# Antibody Fv designs against a Pirellulaceae FHA domain-containing protein

Target, an FHA domain-containing protein from Pirellulaceae: MKIKLLCQNALASPREITIDRFPIELGRGVAVGVRIDDRWLSRRHCELTMCGESVVVRDLGSSHGTYVNGQRLTAGVALDEGDELQIGLSHFIVEYQDERAKLHDSAGFDAAVV

Starting Fv, numbered sequentially along each chain: VH: QVQLVQSGAEVKKPGSSVKVSCKASGGSSFRHGASWVRQAPGQGLEWMGWIILLLGTTNYAQKFQGRVIITADESSNTAYMELNSLKSEDTAVYYCAKILLIYDDVETGSPTEVFGIWGQGTMVTVSS VL: DIVLTQTPLSLPVSLGDQASISCRSSQSLVDSNGNTYLHWYLQKPGQSPKLLIYKVSKRFSGVPDRFSGSGSGTDFTLKISRVEAEDLGVYFCSQGLDFSAITFGAGTKLELK

Computed backbone of the complex, before any changes:
Amino acid sequence: MKIKLLCQNALASPREITIDRFPIELGRGVAVGVRIDDRWLSRRHCELTMCGESVVVRDLGSSHGTYVNGQRLTAGVALDEGDELQIGLSHFIVEYQDERAKLHDSAGFDAAVV
Amino acid sequence: QVQLVQSGAEVKKPGSSVKVSCKASGGSSFRHGASWVRQAPGQGLEWMGWIILLLGTTNYAQKFQGRVIITADESSNTAYMELNSLKSEDTAVYYCAKILLIYDDVETGSPTEVFGIWGQGTMVTVSS
Amino acid sequence: DIVLTQTPLSLPVSLGDQASISCRSSQSLVDSNGNTYLHWYLQKPGQSPKLLIYKVSKRFSGVPDRFSGSGSGTDFTLKISRVEAEDLGVYFCSQGLDFSAITFGAGTKLELK
Repeated sequence: MKIKLLCQNALASPREITIDRFPIELGRGVAVGVRIDDRWLSRRHCELTMCGESVVVRDLGSSHGTYVNGQRLTAGVALDEGDELQIGLSHFIVEYQDERAKLHDSAGFDAAVV
Repeated sequence: QVQLVQSGAEVKKPGSSVKVSCKASGGSSFRHGASWVRQAPGQGLEWMGWIILLLGTTNYAQKFQGRVIITADESSNTAYMELNSLKSEDTAVYYCAKILLIYDDVETGSPTEVFGIWGQGTMVTVSS
Repeated sequence: DIVLTQTPLSLPVSLGDQASISCRSSQSLVDSNGNTYLHWYLQKPGQSPKLLIYKVSKRFSGVPDRFSGSGSGTDFTLKISRVEAEDLGVYFCSQGLDFSAITFGAGTKLELK
């Protein structure tokens, strides 16, 4: 499972961030798996975790919060295709990658598996 | 902002069918599912069923089993509810809702499925 | 199906009052992991329902802290510490323990006396 974070303000470096290992932390600090150069991010800002076939985001106690579709997180939330993730001044659109669509499209094939 | 926009009001005769659409706009999808809930005039909320695209499954309330068909089109980001063999008792506002999965503990906690975002509702009137 | 019984069906209040709404379930809403799947929705006049509280006591994003939920097993309560005009409407409890047969209470109308 891969997920892309597509940066919405293109004046920032052309930032397509691909994430293919979970769990992973996002933030400004050197210890996180995904560093984002945004001075409004906490060093350890939020975490992405794989739960089943869903990527779940949770806030790690950030100073300015983690927002999904304009709503500040108070718990982990599974990301939908096309959701907007906002951390600091950075806005990303969530895109699921790879065999996700094939698994769904093959639901009829899976029913015939036995 | 994520919004669910439903198709317009409908007036139907008994015995006919209605199909209500629900389009997610503002950059989100029905990956974790859509649910349909109706409300007859002056009455409470009645769950009709859901579709969960990620699992490829549908589930219907027993009362509607055999009369309701819930589908979704990923390419247009639209969910649908079709209710067949309409009766006057089916006069109601029909709501779609986007299913959100909330995790209080991401390590091994089960998700909590909630109806977190609702459409504006579609009035369906069944009269002779 | 799991039946949810709300009391009262109508709750007249003055602004600034404390309000308390009860929801009683026909069976326990606790799963094998100890999670309790009782939720509260508010439908304001002329609007769609909106989620207020999930899993008994957890406020959804943007919900003011004057709303609190409590209870266990089969008996649940929603409290509003100081009713404001924007809180008027119909409150529904809902159970998600059986996600294949979701049910709602009949609603409690919070209205000015």

All structures and effects described here are computed, and none comes from a measurement.

## Backbone contacts in CDR-H1 and CDR-H3

For this binder, combining VH Gly27 to Ile, Ser28 to Leu and Leu101 to Glu is predicted to hinder binding severely. In the starting design, Gly27 and Ser28 hydrogen bond to target Asp83, while Leu101 rests on target Ala78 and pairs with its backbone. The variant has no reliable pose, so its contacts are unknown. Leucine cannot make serine's side-chain hydrogen bond, and glutamate brings negative charge to an acidic surface, so either could contribute. The starting design remains the template, the best design so far, from which each variant is made.

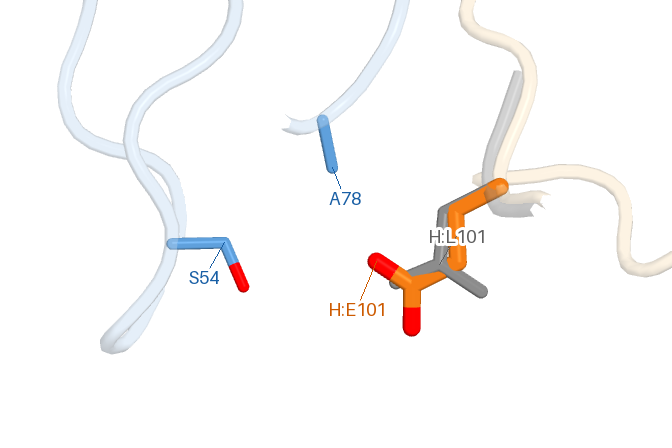
VH Leu101 to Glu, overlaid on the earlier pose by target Ser54 and Ala78, with the old side chain gray, the new one orange and target residues blue. Dashes in these pictures mark polar contacts in a single prediction; some don't hold up in repeat predictions, and the text doesn't count them.

In the computational screen, VH Ser28 to Ile, Thr57 to Lys and Tyr103 to Phe together are predicted to weaken binding greatly. Again the pose is uncertain. In the template, Tyr103 lies against target Cys51, Val56 and Gly76 and pairs with the Gly76 backbone, whereas Thr57 has no steady contact. Phenylalanine keeps the ring, so losing the Ser28 hydroxyl beside target Asp83 is a possible cause shared with the previous variant, though it is not isolated. The template stays.

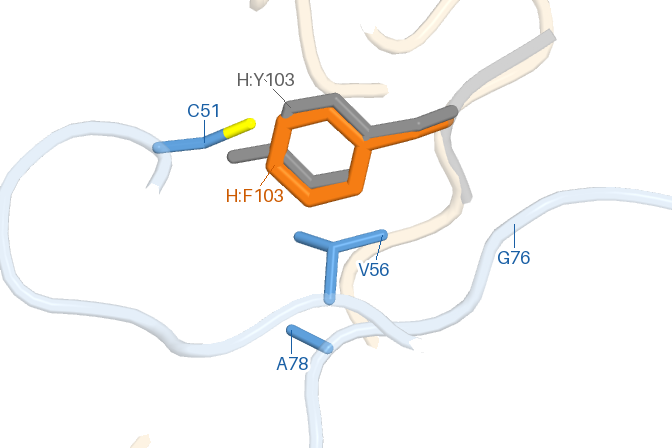
VH Tyr103 to Phe, with target Cys51, Val56, Gly76 and Ala78.

## Loop positions outside the contact area

With VH Phe115 to Leu installed, the Fv is expected to be an inferior binder. Neither side chain contacts the target steadily, so the interface offers no explanation. The ring may help support CDR-H3 in this template, which is kept.

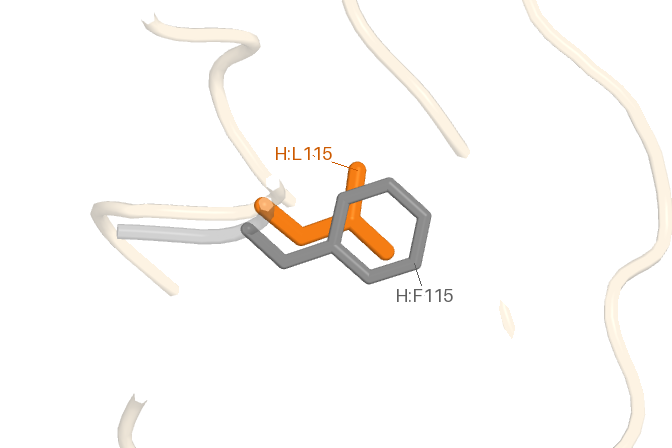
VH Phe115 to Leu, with no target residue near enough to draw.

The combination of VH Leu55 to Arg, VH Phe115 to Leu and VL Phe99 to Pro seems to enhance predicted affinity. None of these positions makes a steady contact before or after. Since Leu115 is unfavorable alone, the other mutations presumably outweigh or remove its cost. Arginine could complement the target's acidity from a distance, and proline could stiffen CDR-L3, but their effects cannot be separated. All three enter the template.

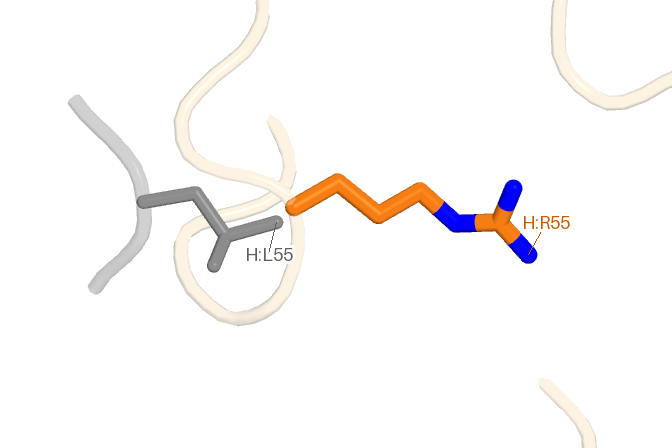
VH Leu55 to Arg, with the earlier binder overlaid on the new pose and no target residue in range.

After VH Glu113 to Phe, the modelled interface is plausibly more stable. Neither residue has a steady target contact. Elsewhere, VH Glu74 gains a salt bridge with target Arg100, although VH Arg31 also comes close to that positive charge. The benefit is probably indirect, perhaps from removing a carboxylate near an acidic target or from better packing within CDR-H3. Phe113 is carried forward.

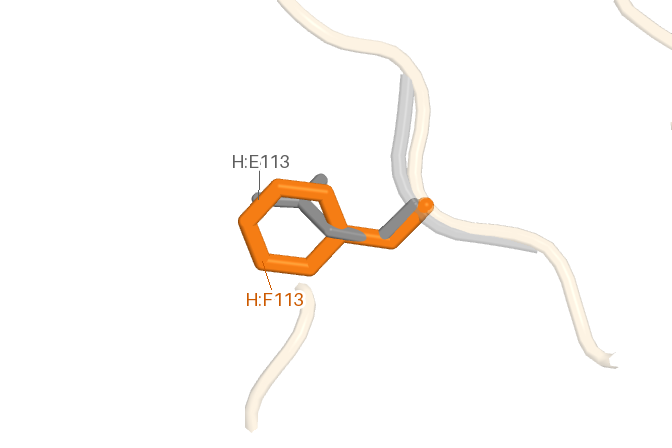
VH Glu113 to Phe, with no target residue close enough to show.

## VH position 32 and the Asp80 patch

Carrying VH His32 to Tyr and Ile52 to Asn, the binder has improved predicted binding relative to the template. His32 packs against target Ser54, Ala78 and Asp80 and hydrogen bonds to Ser54 and Asp80. Tyr32 keeps that packing, extends it to Leu79, and hydrogen bonds instead to the Leu79 backbone and to target Tyr96. The pose shifts, bringing VH Val106 against target Val56. Position 52 makes no steady contact either way. Tyrosine's longer reach is a likely explanation, although Asn52 may contribute. Both join the template.

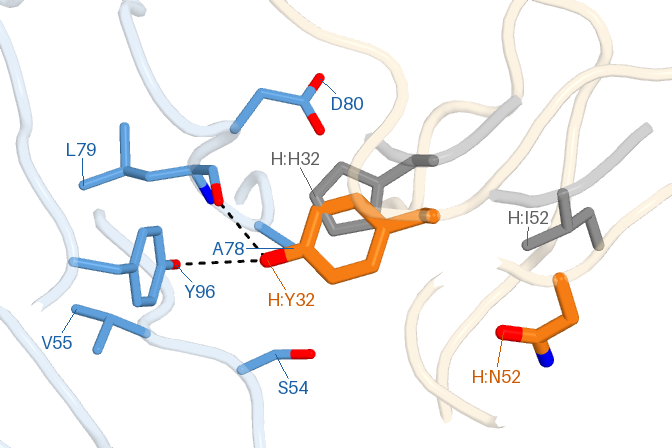
VH His32 to Tyr and Ile52 to Asn, with target Ser54, Ala78, Leu79, Asp80 and Tyr96.

For this binder, the set of VH Tyr32 to His, VH Arg55 to Tyr and VL Pro99 to Tyr is predicted to hinder binding. In a shifted pose, His32 recovers its hydrogen bonds to target Ser54 and Asp80 but lacks the links to Leu79 and Tyr96. Tyr55 only grazes target Val114, and Tyr99 makes no steady contact. This fits a preference for tyrosine at VH 32, but Arg55 and Pro99 are removed too and may matter. The template is retained.

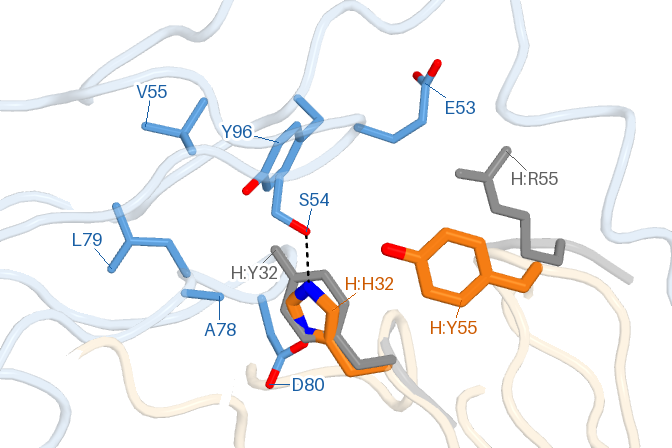
VH Tyr32 to His and Arg55 to Tyr, with target Glu53, Ser54, Leu79, Asp80 and Tyr96.

## The rim and the light chain

In the screen, VL Ser100 to Thr is predicted to leave binding essentially unchanged. Neither residue engages the target steadily, so the added methyl group probably has little to gain or disturb. It is not adopted.

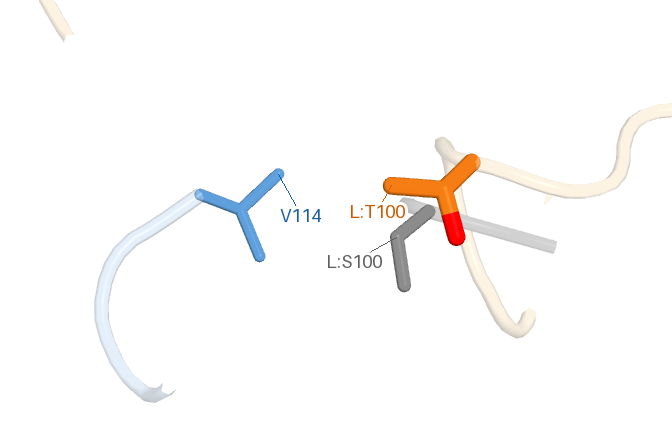
VL Ser100 to Thr, near target Val114.

With VH Thr57 to Ala and VL Leu97 to Ser installed, the Fv is expected to be a roughly equivalent binder. Thr57 only brushes target Phe109, and alanine loses that touch. VL position 97 has no steady contact in either form. Both side chains appear dispensable, and the template is unchanged.

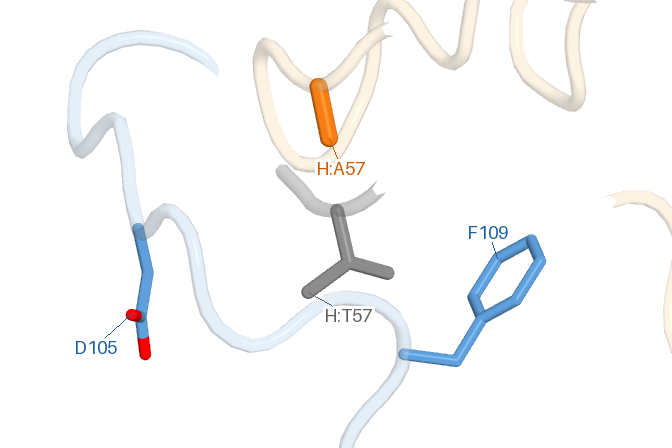
VH Thr57 to Ala, with target Asp105 and Phe109.

Pairing VH Tyr32 to Glu with VL Ser61 to Val seems to diminish predicted affinity sharply. No dependable pose emerges. Glutamate would replace the ring with a negative charge beside target Asp80. Valine lacks the hydroxyl of Ser61, which hydrogen bonds to target Gln71 and the Arg72 backbone. Either change could be damaging, and neither is kept.

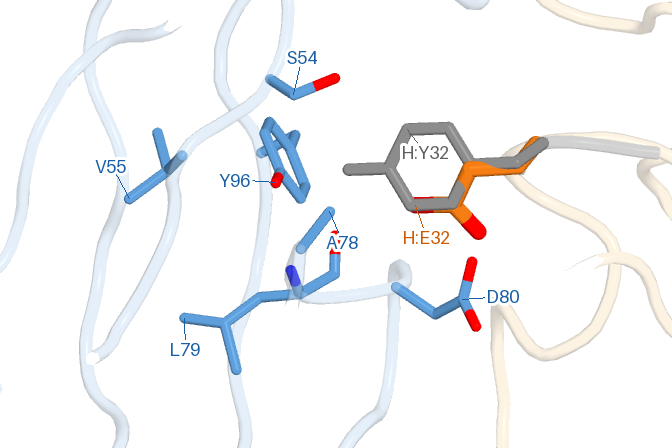
VH Tyr32 to Glu, overlaid on the earlier pose, with target Ser54, Ala78, Leu79, Asp80 and Tyr96.

## CDR-H1 and the neighboring strand contacts

After VH Ser29 to Ile and Tyr103 to Ile, the modelled interface is plausibly much less stable. Ser29 packs against target Glu81 and hydrogen bonds to its backbone, whereas Ile29 merely skims target Asp80. As the pose shifts, VH Ser28 takes over the Glu81 backbone pairing and releases target Asp83. VH Tyr32 loses its bond to target Tyr96, and VH Val106 leaves target Val56. Ile103 still touches target Cys51 and Val56 and pairs with the Gly76 backbone, but no longer packs on Gly76. CDR-H1 appears to slip out of register, perhaps because isoleucine is too bulky at 29, though both mutations may contribute. The template stays.

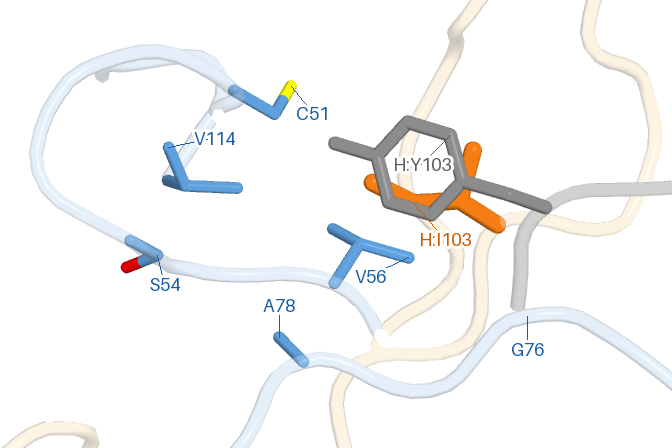
VH Tyr103 to Ile, with target Cys51, Val56 and Gly76.

Carrying VH Gly27 to Ser, Leu54 to Phe and Thr58 to Gln, the binder is impaired in predicted binding relative to the template. Gly27 by now sits only loosely beside target Glu81, Gly82 and Asp83, while Ser27 packs on Gly82 and hydrogen bonds to its backbone. Phe54 rests on target Glu53 as leucine does, and Gln58 loses a faint touch on target Phe109. The pose shifts, costing VH Arg31 the salt bridge it makes with target Asp98 in the template, and VH Tyr32 its packing on target Leu79 and bond to target Tyr96. These losses seem to outweigh the new hydrogen bond, and the variant is dropped.

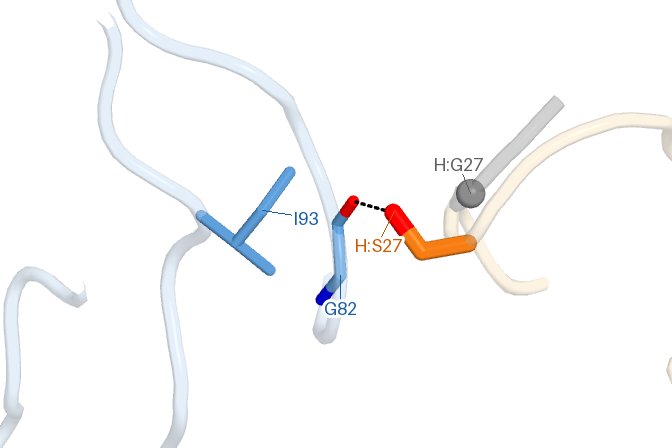
VH Gly27 to Ser, with target Gly82 and Ile93.

For this binder, VH Arg31 to Leu together with Leu101 to Ile is predicted to hinder binding greatly. Arg31 forms the salt bridge with target Asp98, hydrogen bonds to the Glu53 backbone and packs against Asp80 and Tyr96. Leu31 keeps only a backbone hydrogen bond to Asp80 and leans on target Arg100 instead. Ile101 preserves the contacts with target Ala78. In the shifted pose, VH Ser29 gains a hydrogen bond to target Asp80, while VH Val106 loses target Val56. The missing arginine is the likelier cause, and the template stands.

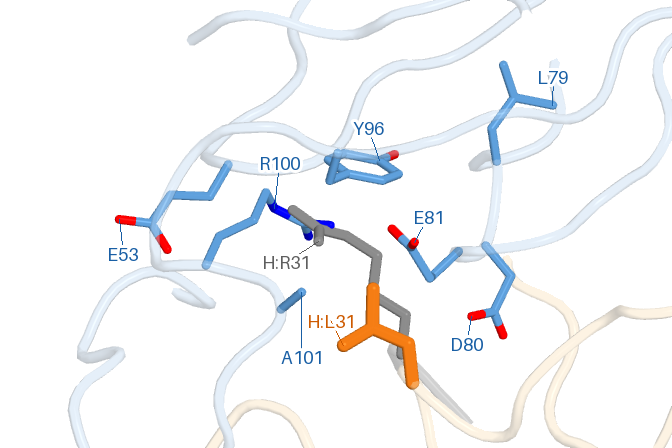
VH Arg31 to Leu, with target Glu53, Asp80, Tyr96 and Arg100.

In the screen, VH Arg31 to Tyr alone is predicted to weaken binding greatly. The ring packs against target Asp80, Glu81 and Tyr96, and the shifted pose adds packing between VH Lys98 and target Asp80. However, the salt bridge and hydrogen bonds at position 31 disappear. As with leucine, packing apparently cannot replace a long, positive hydrogen-bond donor among these acidic residues. Arg31 stays.

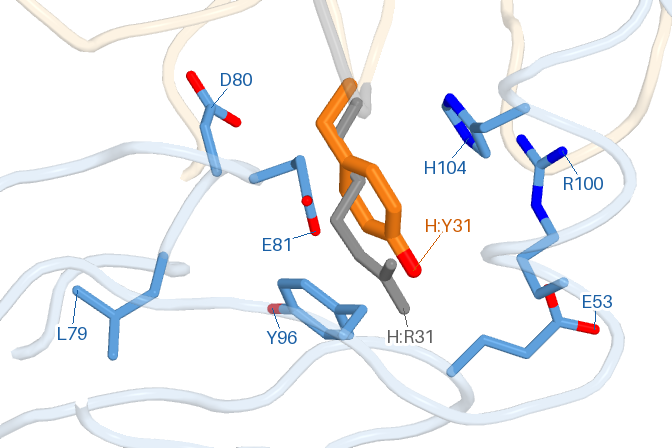
VH Arg31 to Tyr, with target Glu53, Asp80, Glu81 and Tyr96.

With VH Ser29 to Asp, Leu54 to Asp and Tyr103 to Arg installed, the Fv is expected to be a far inferior binder. Its pose cannot be placed reliably. The aspartates would face target Glu81 and Glu53, where repulsion is likely, and arginine would put a charge on the nonpolar patch at target Cys51 and Val56. Any of these could contribute, and none is adopted.

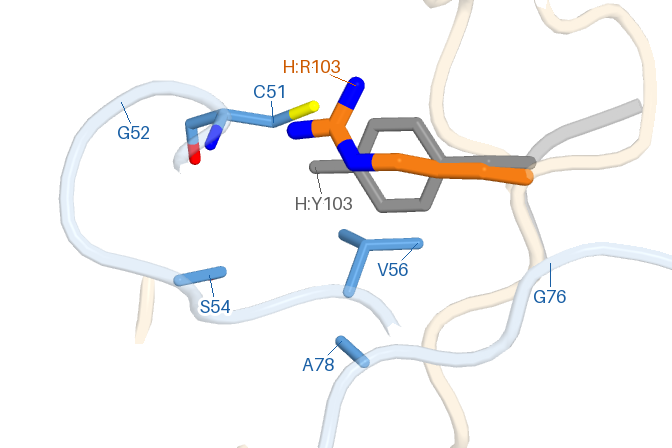
VH Tyr103 to Arg, overlaid on the earlier pose, with target Cys51, Val56 and Gly76.

## The resulting interface

The best design is the template established by VH His32 to Tyr and Ile52 to Asn. It also carries VH Leu55 to Arg, Glu113 to Phe and Phe115 to Leu, plus VL Phe99 to Pro. Its predicted binding is far better than the starting design's, and its interface is modelled with confidence.

Final sequence: VH: QVQLVQSGAEVKKPGSSVKVSCKASGGSSFRYGASWVRQAPGQGLEWMGWINLLRGTTNYAQKFQGRVIITADESSNTAYMELNSLKSEDTAVYYCAKILLIYDDVETGSPTFVLGIWGQGTMVTVSS VL: DIVLTQTPLSLPVSLGDQASISCRSSQSLVDSNGNTYLHWYLQKPGQSPKLLIYKVSKRFSGVPDRFSGSGSGTDFTLKISRVEAEDLGVYFCSQGLDPSAITFGAGTKLELK

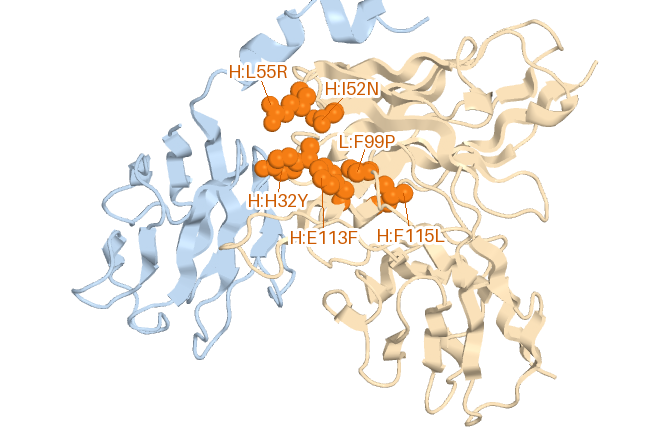
The whole final complex, with the target pale blue, the binder pale orange and side chains that differ from the start as orange spheres.

## What the target wants from a binder

The predictions favor a CDR-H1 fitted to the target's acidic surface. Arginine at VH 31, reaching target Asp98 and Glu53, has the most direct support. Evidence from combined mutations favors tyrosine at VH 32, against target Leu79 and Tyr96, and small serines at VH 28 and 29, beside target Asp83 and Glu81.

In CDR-H3, the models use nonpolar or aromatic side chains with backbone pairing: VH Leu101 on target Ala78, and VH Tyr103 on target Cys51, Val56 and Gly76. VH Val106 packs on target Thr49, Val56 and Arg58, while salt bridges join VH Lys98 to target Asp80 and VH Glu107 to target Arg58, although these three binder positions are untested. VL Ser61 adds hydrogen bonds at target Gln71 and Arg72.

Outside the contact area, the predictions prefer phenylalanine to glutamate at VH 113. They disfavor variants that put carboxylates beside target Glu53, Asp80 or Glu81, add bulk at VH 27 to 29, or exchange the polar contacts of VH Arg31 for packing alone.